The target was serine/threonine-protein kinase B from Actinomycetes.

Target sequence: MMSAMGRVVTAKENLASRRRYAALHRESFDGGDLVSVRLQQLWFTRCSFRGADLRQATLDGCRFKLCDLRGANLSGASLRGVSFAGCDLTGADLRGADLTGARFGQVLTGTPPHGLTTTTGIKLDNAVLRDLQFDQVIGWPLTG

Starting minibinder: MEELKKESRDYVKKYPDPDQIPYMVSYLVNKYGFEKIEKLIKLAERRAYNKITREEFLKELEKL

The predicted pose of the binder on its target:
Amino acid sequence: MMSAMGRVVTAKENLASRRRYAALHRESFDGGDLVSVRLQQLWFTRCSFRGADLRQATLDGCRFKLCDLRGANLSGASLRGVSFAGCDLTGADLRGADLTGARFGQVLTGTPPHGLTTTTGIKLDNAVLRDLQFDQVIGWPLTG
Amino acid sequence: MEELKKESRDYVKKYPDPDQIPYMVSYLVNKYGFEKIEKLIKLAERRAYNKITREEFLKELEKL
């Protein structure tokens, strides 16, 4: 990612500069430093955040479709009204996150388990879990 | 509303892949503002998640 002056734009700068409802397709933010980033209700399709550091990020209202978030660190993040559809959250850390009104669901692909959101090993200690909505998720813990 | 519906209809017919729906939404929000497209966004999400077909989307679009 390059700025107008030719320097490498950080993942945080890239995402923070996106206007409300901007669409991002097939971009990788794996291992990226996104601590405390504030996003404007972005739409992510087939993007990757494997092992990304999203601690204390504000992601309210963002939509993640078919995204890879394995091992992402979302601890303390604000995720109010976020949508995870067909996402892989295996081993993601959401301890202390605010998930009020979050949606965990599916993209209908005709070939389950493809298109189902996977939450195996998700960490939820001290997360706010008010008003969650589920549509066929894999591995959601019965107790948090 | 009629101009918004026409552009949505034309976009979906030109780009039937539901992965293109977020680009349509981004374009329409920029042109018309969020408040004018709020009901469309909910329908667009259903299409983007393949919860409805293109044909079902077009049918529901006319009801907005």

All structures and binding effects described here were predicted by computation, and none was measured in a laboratory.

The first candidate carried the binder swap p.Glu45Leu, and predicted affinity fell sharply. Glu45, on the binder's third helix, had formed salt bridges with target Arg63 and Arg103; with leucine, no reliable complex emerged. Removing a negative charge beside those arginines was the likely cost. The starting design remained the parent, the design on which further swaps were made.

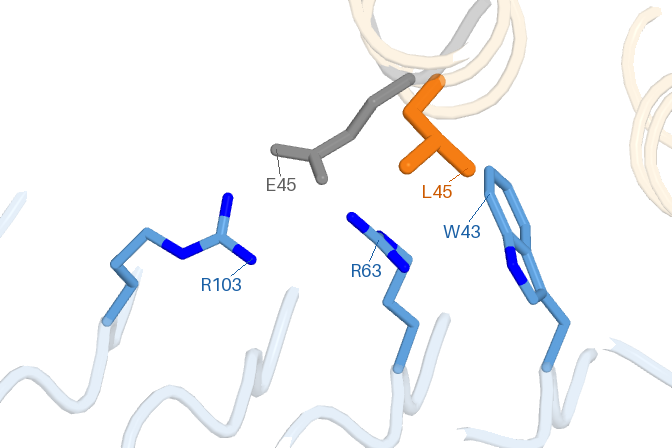
The p.Glu45Leu variant laid onto the parent's pose, with the old side chain gray, the new one orange, and target Trp43, Arg63 and Arg103 blue. Throughout, dashed lines are the polar contacts of just the one model drawn; the description keeps to bonds found in a majority of the models.

With p.Lys51Met, in a binder loop, computed binding went down. Lysine had rested against target Leu108 and paired with Asp135, whereas the methionine candidate could not be placed with confidence. Perhaps methionine gave up a polar contact without supplying a replacement.

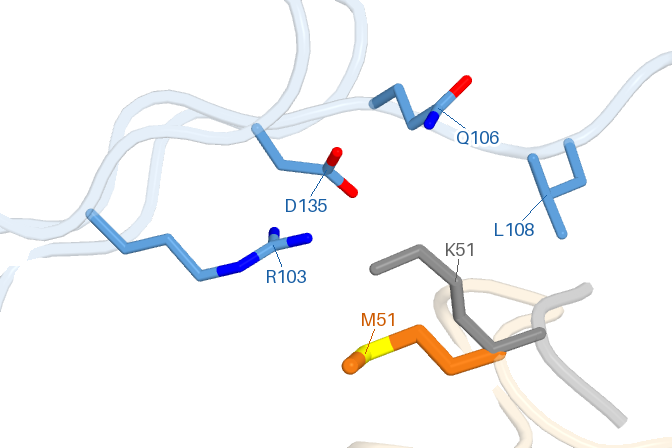
The p.Lys51Met swap near target Arg103, Gln106, Leu108 and Asp135.

On the second helix, p.Tyr23Phe was predicted to strengthen binding. Phenylalanine preserved the packing against target Ala23 and His25 but lost tyrosine's hydrogen bond to His25. That bond may not have repaid the cost of taking a hydroxyl out of water. This candidate became the parent.

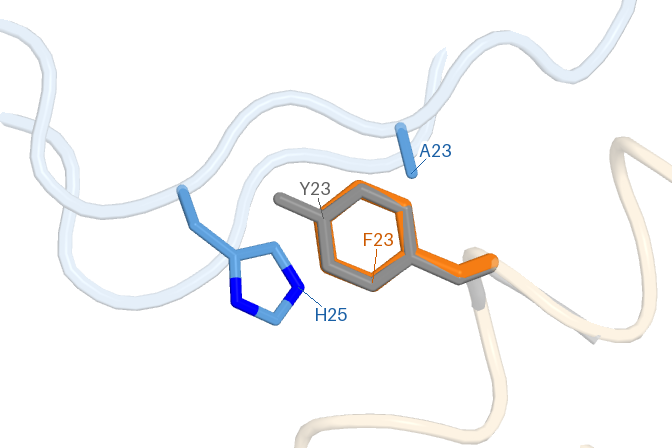
The p.Tyr23Phe swap beside target Ala23 and His25.

Next came p.Asp19Glu on the same helix, and computed binding went down steeply. Aspartate had made salt bridges with target Arg46 and Lys65, touched Thr45, and hydrogen-bonded through its backbone to His25. Glutamate yielded no dependable pose despite its identical charge, suggesting that side-chain length mattered. Aspartate stayed.

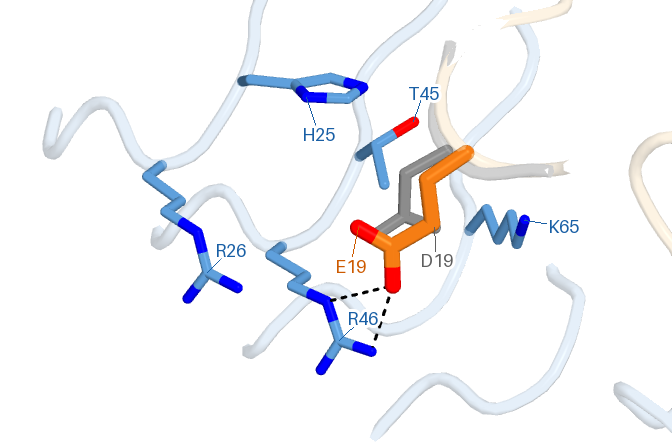
The p.Asp19Glu swap among target His25, Thr45, Arg46 and Lys65.

A candidate combining p.Ser26Trp and p.Val29Gln, both on the second helix, was predicted to weaken binding greatly and was dropped. Serine had only grazed the target stretch from Arg19 to Ala23, while valine had leaned on target Tyr21. The new complex was uncertain, so crowding by tryptophan could not be separated from the loss of valine's packing.

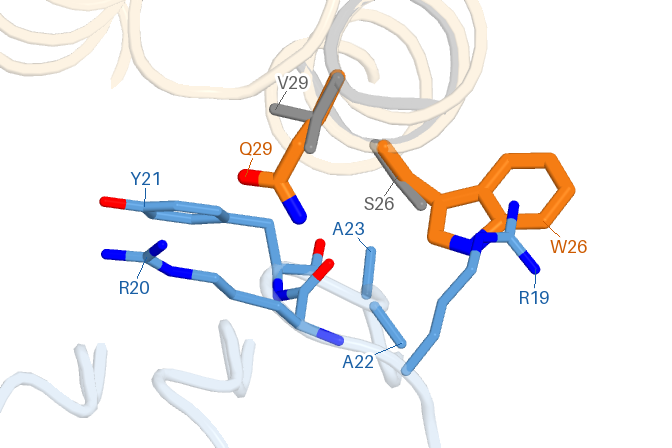
The p.Ser26Trp and p.Val29Gln variant laid onto the parent's pose, along target Arg19 to Ala23.

Pairing p.Ser8Ala with p.Tyr49Leu made predicted affinity rise, and both were kept. Position 8, on the first helix, had no lasting target contact either way. On the third helix, Leu49 lost tyrosine's hydrogen bond to target Ser83 but retained the packing on Lys65 and Ala85 and the main-chain hydrogen bond with Leu108. Alanine and leucine both favor helices, which may have helped, but neither swap was tested alone.

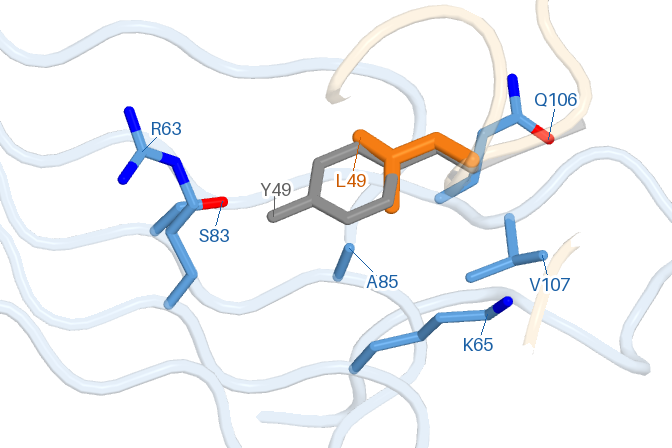
The p.Tyr49Leu swap facing target Lys65, Ser83 and Ala85.

Back in the loop, p.Lys51Tyr sent computed binding up and joined the parent. Tyrosine lay against target Arg103, Gln106 and Leu108, hydrogen-bonding to Arg103 and the Gln106 backbone. The salt bridge to target Asp135 disappeared, as did that between binder Glu45 and target Arg103. A ring with a polar tip apparently more than compensated, as methionine had not.

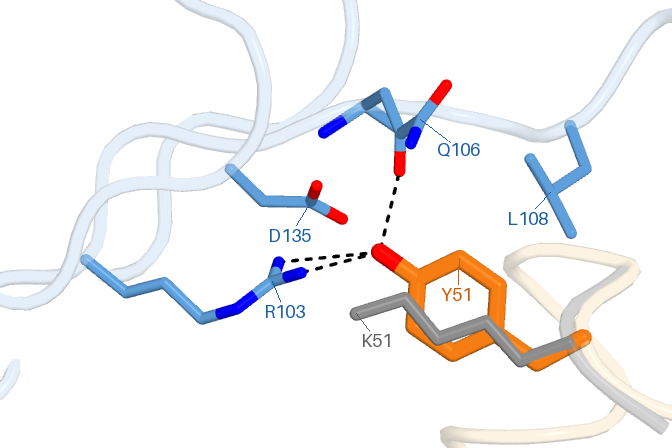
The p.Lys51Tyr swap with target Arg103, Gln106, Leu108 and Asp135.

The third-helix swaps p.Phe34Ile and p.Ala48Ser together were predicted to strengthen binding, and both were carried forward. Isoleucine touched target Arg20 and Tyr21 as phenylalanine had, and serine kept alanine's backbone hydrogen bond to target Lys65. These unchanged contacts neither explained the gain nor assigned it to one swap.

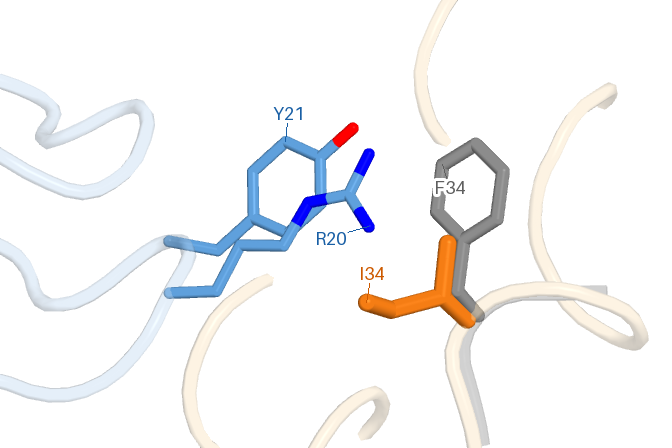
The p.Phe34Ile swap next to target Arg20 and Tyr21.

For p.Pro22Arg, on the second helix, predicted affinity fell a long way. Arginine maintained proline's contact with target Trp43 and added hydrogen bonds to Thr45 and the backbones of Phe44 and Arg63. Binder Ile41 and Ser48 also gained contacts, but Asp19 lost its packing on target Thr45, and Val25 on target Tyr21. Possibly proline's rigidity mattered, or a positive charge suited this basic surface poorly. Proline was retained.

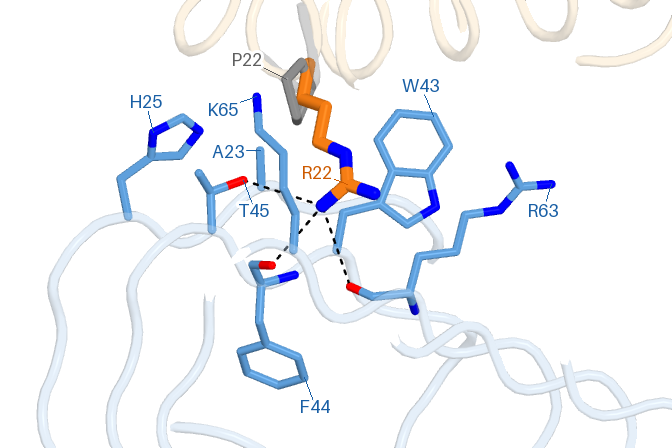
The p.Pro22Arg swap near target Trp43, Phe44, Thr45 and Arg63.

Computed binding went up with p.Val29Thr, giving a new parent. Valine had packed against target Tyr21, whereas threonine merely brushed it and Arg20. Binder Ile34 also left Tyr21, while binder Ile37 and Glu38 settled against that ring, Glu38 adding a hydrogen bond. The benefit may therefore have come indirectly, through rearranged neighbors.

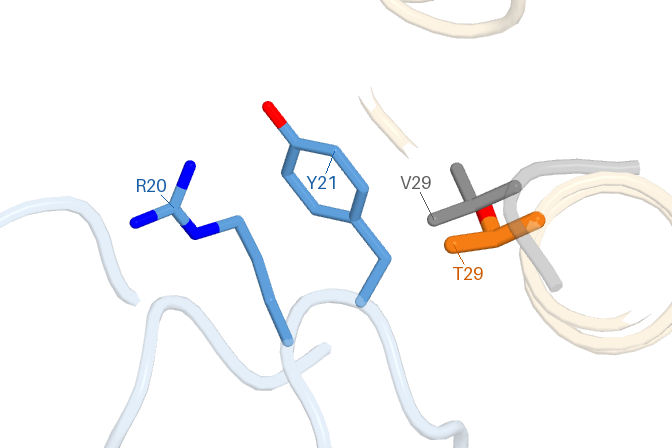
The p.Val29Thr swap beside target Arg20 and Tyr21.

The charge reversal p.Glu45Arg was predicted to weaken binding severely. Glutamate had packed and formed a salt bridge with target Arg63. Arginine reached target Ser83 with a hydrogen bond but brought positive charge close to Arg63 and Arg103, and binder Tyr51 lost its hold on Arg103. Together with the leucine result, this suggested a need for the acid, which stayed.

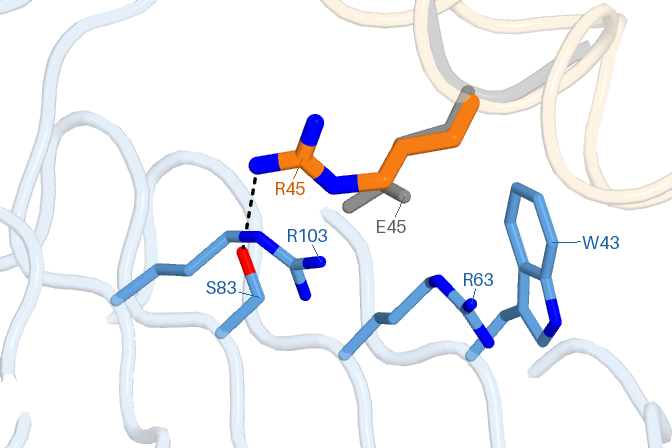
The p.Glu45Arg swap among target Trp43, Arg63, Ser83 and Arg103.

With p.Ser26Ile, predicted affinity fell, leaving the parent unchanged. Serine by now rested on target Ala22; isoleucine touched both Ala22 and Tyr21, and binder Asn30 gained a hydrogen bond to target Arg19. The added contacts did not explain the decline.

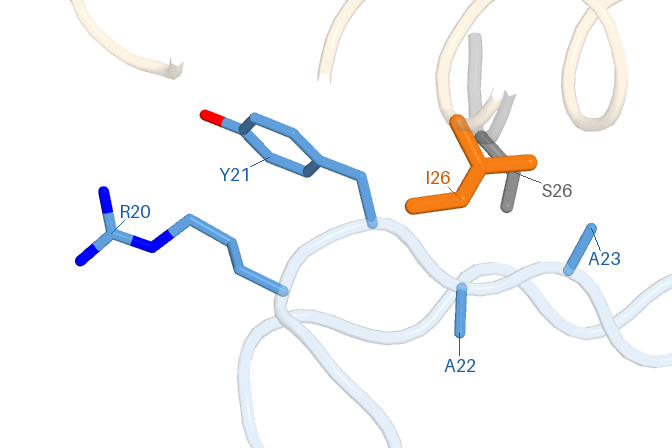
The p.Ser26Ile swap along target Arg20, Tyr21, Ala22 and Ala23.

Another candidate joined p.Ser26Asn to p.Ser48Phe, and computed binding went down markedly. Asparagine kept serine's contact with target Ala22. Phe48 preserved the backbone bond to target Lys65 and added packing on Trp43, Thr45 and Lys65, while binder Pro22 gained contact with target Ala23. Either larger side chain might have strained the fit, and neither was kept.

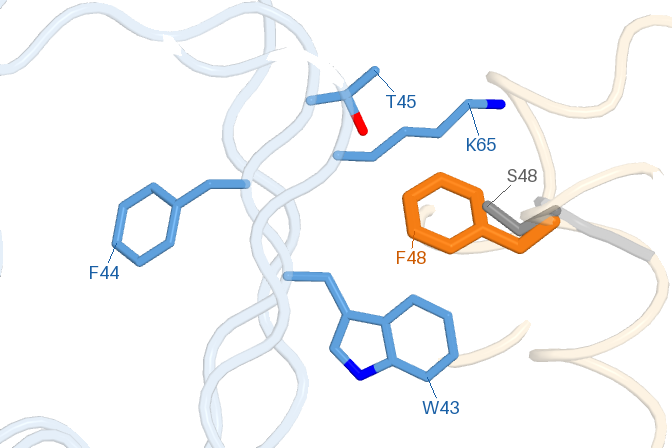
The p.Ser48Phe swap facing target Trp43, Phe44, Thr45 and Lys65.

Combining p.Ser26Leu with p.Ile34Trp made predicted affinity fall heavily, so the parent stood. Leucine still touched target Ala22, and tryptophan reached target Tyr21 as well as Arg20. Binder Glu38 lost its packing and hydrogen bond with Tyr21, and binder Asp19 traded packing on target His25 for a backbone bond. Tryptophan may have displaced Glu38, although leucine could also have been responsible.

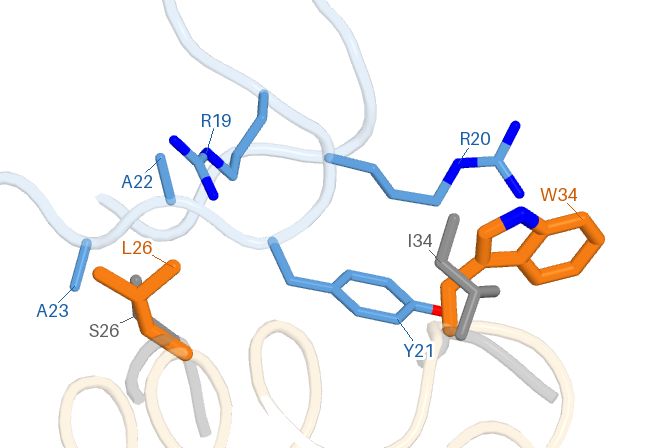
The p.Ser26Leu and p.Ile34Trp swaps along target Arg19 to Ala23.

On the third helix, p.Ala44Ile was predicted to weaken binding substantially and was set aside. Both residues only skimmed target Trp43, though binder Asp19 lost its packing on target His25. The contacts explained little; a bulkier, branched residue may have disturbed the binder's own helices.

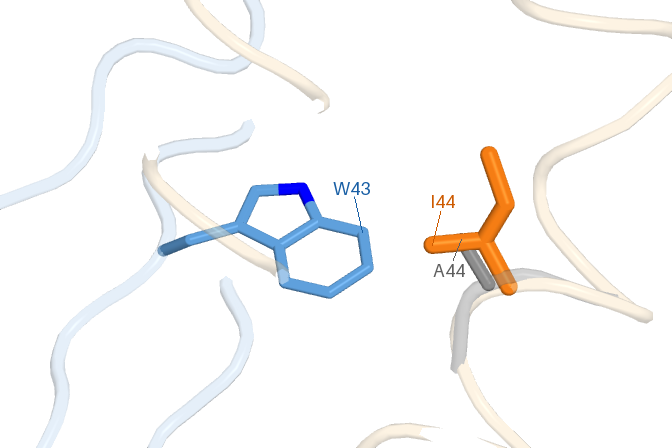
The p.Ala44Ile swap near target Trp43.

After p.Phe23Ile, computed binding was essentially unchanged, and the parent kept phenylalanine. The ring had lain against target Ala23 and His25, whereas isoleucine scarcely reached Ala23. Binder Ser48 gained a hydrogen bond to target Lys65, which perhaps offset the lost packing.

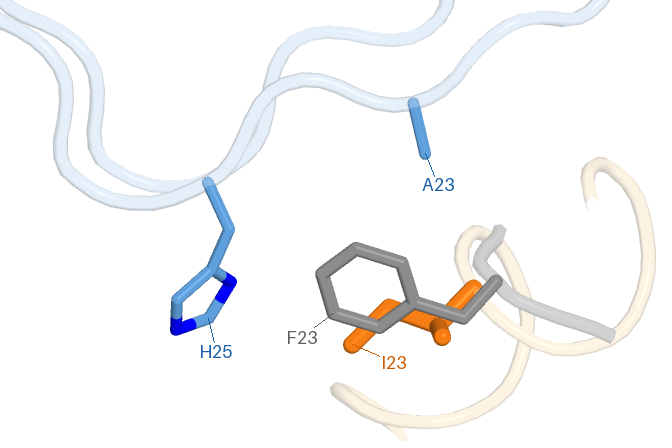
The p.Phe23Ile swap beside target Ala23 and His25.

The best design overall was thus the candidate that introduced p.Val29Thr, which also carried p.Ser8Ala, p.Tyr23Phe, p.Phe34Ile, p.Ala48Ser, p.Tyr49Leu and p.Lys51Tyr. Its interface was modelled with confidence, and its predicted affinity was far above that of the starting design.

Final sequence: MEELKKEARDYVKKYPDPDQIPFMVSYLTNKYGIEKIEKLIKLAERRSLNYITREEFLKELEKL

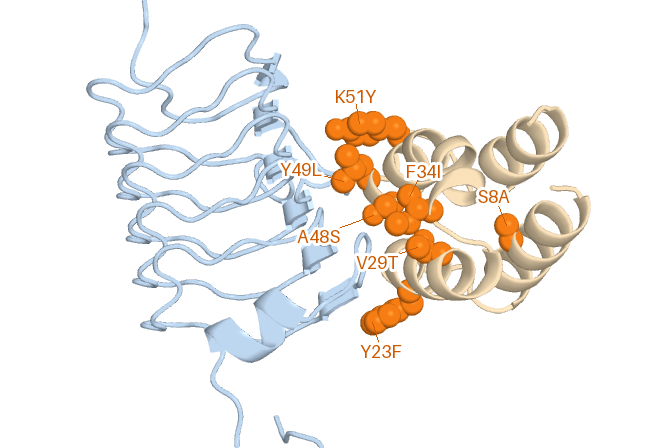
The whole final complex, with the target pale blue, the binder pale orange, and side chains that differ from the start as orange spheres.

Against this target, the predictions favored binder acids opposite the basic residues: a short aspartate at 19 for target Arg46 and Lys65, and glutamate at 45 for target Arg63. Nonpolar binder residues Pro22, Val25, Ile37 and Ile41 between them covered target Trp43 and Tyr21, with binder Glu38 hydrogen-bonding to the latter. Binder Leu49 and Asn50 held the backbone of target Leu108, and position 51 did best with tyrosine, which offered both packing and hydrogen bonds. Position 23 accepted either phenylalanine or isoleucine, and threonine was preferred at 29.

The predictions argued against lengthening binder Asp19, removing or reversing the charge at 45, and placing arginine at 22. They also favored small residues at 26 and 44, and possibly modest ones at 34 and 48, where added bulk was tested only in paired swaps. Extra contacts alone were a poor guide, since several candidates gained them while predicted affinity fell.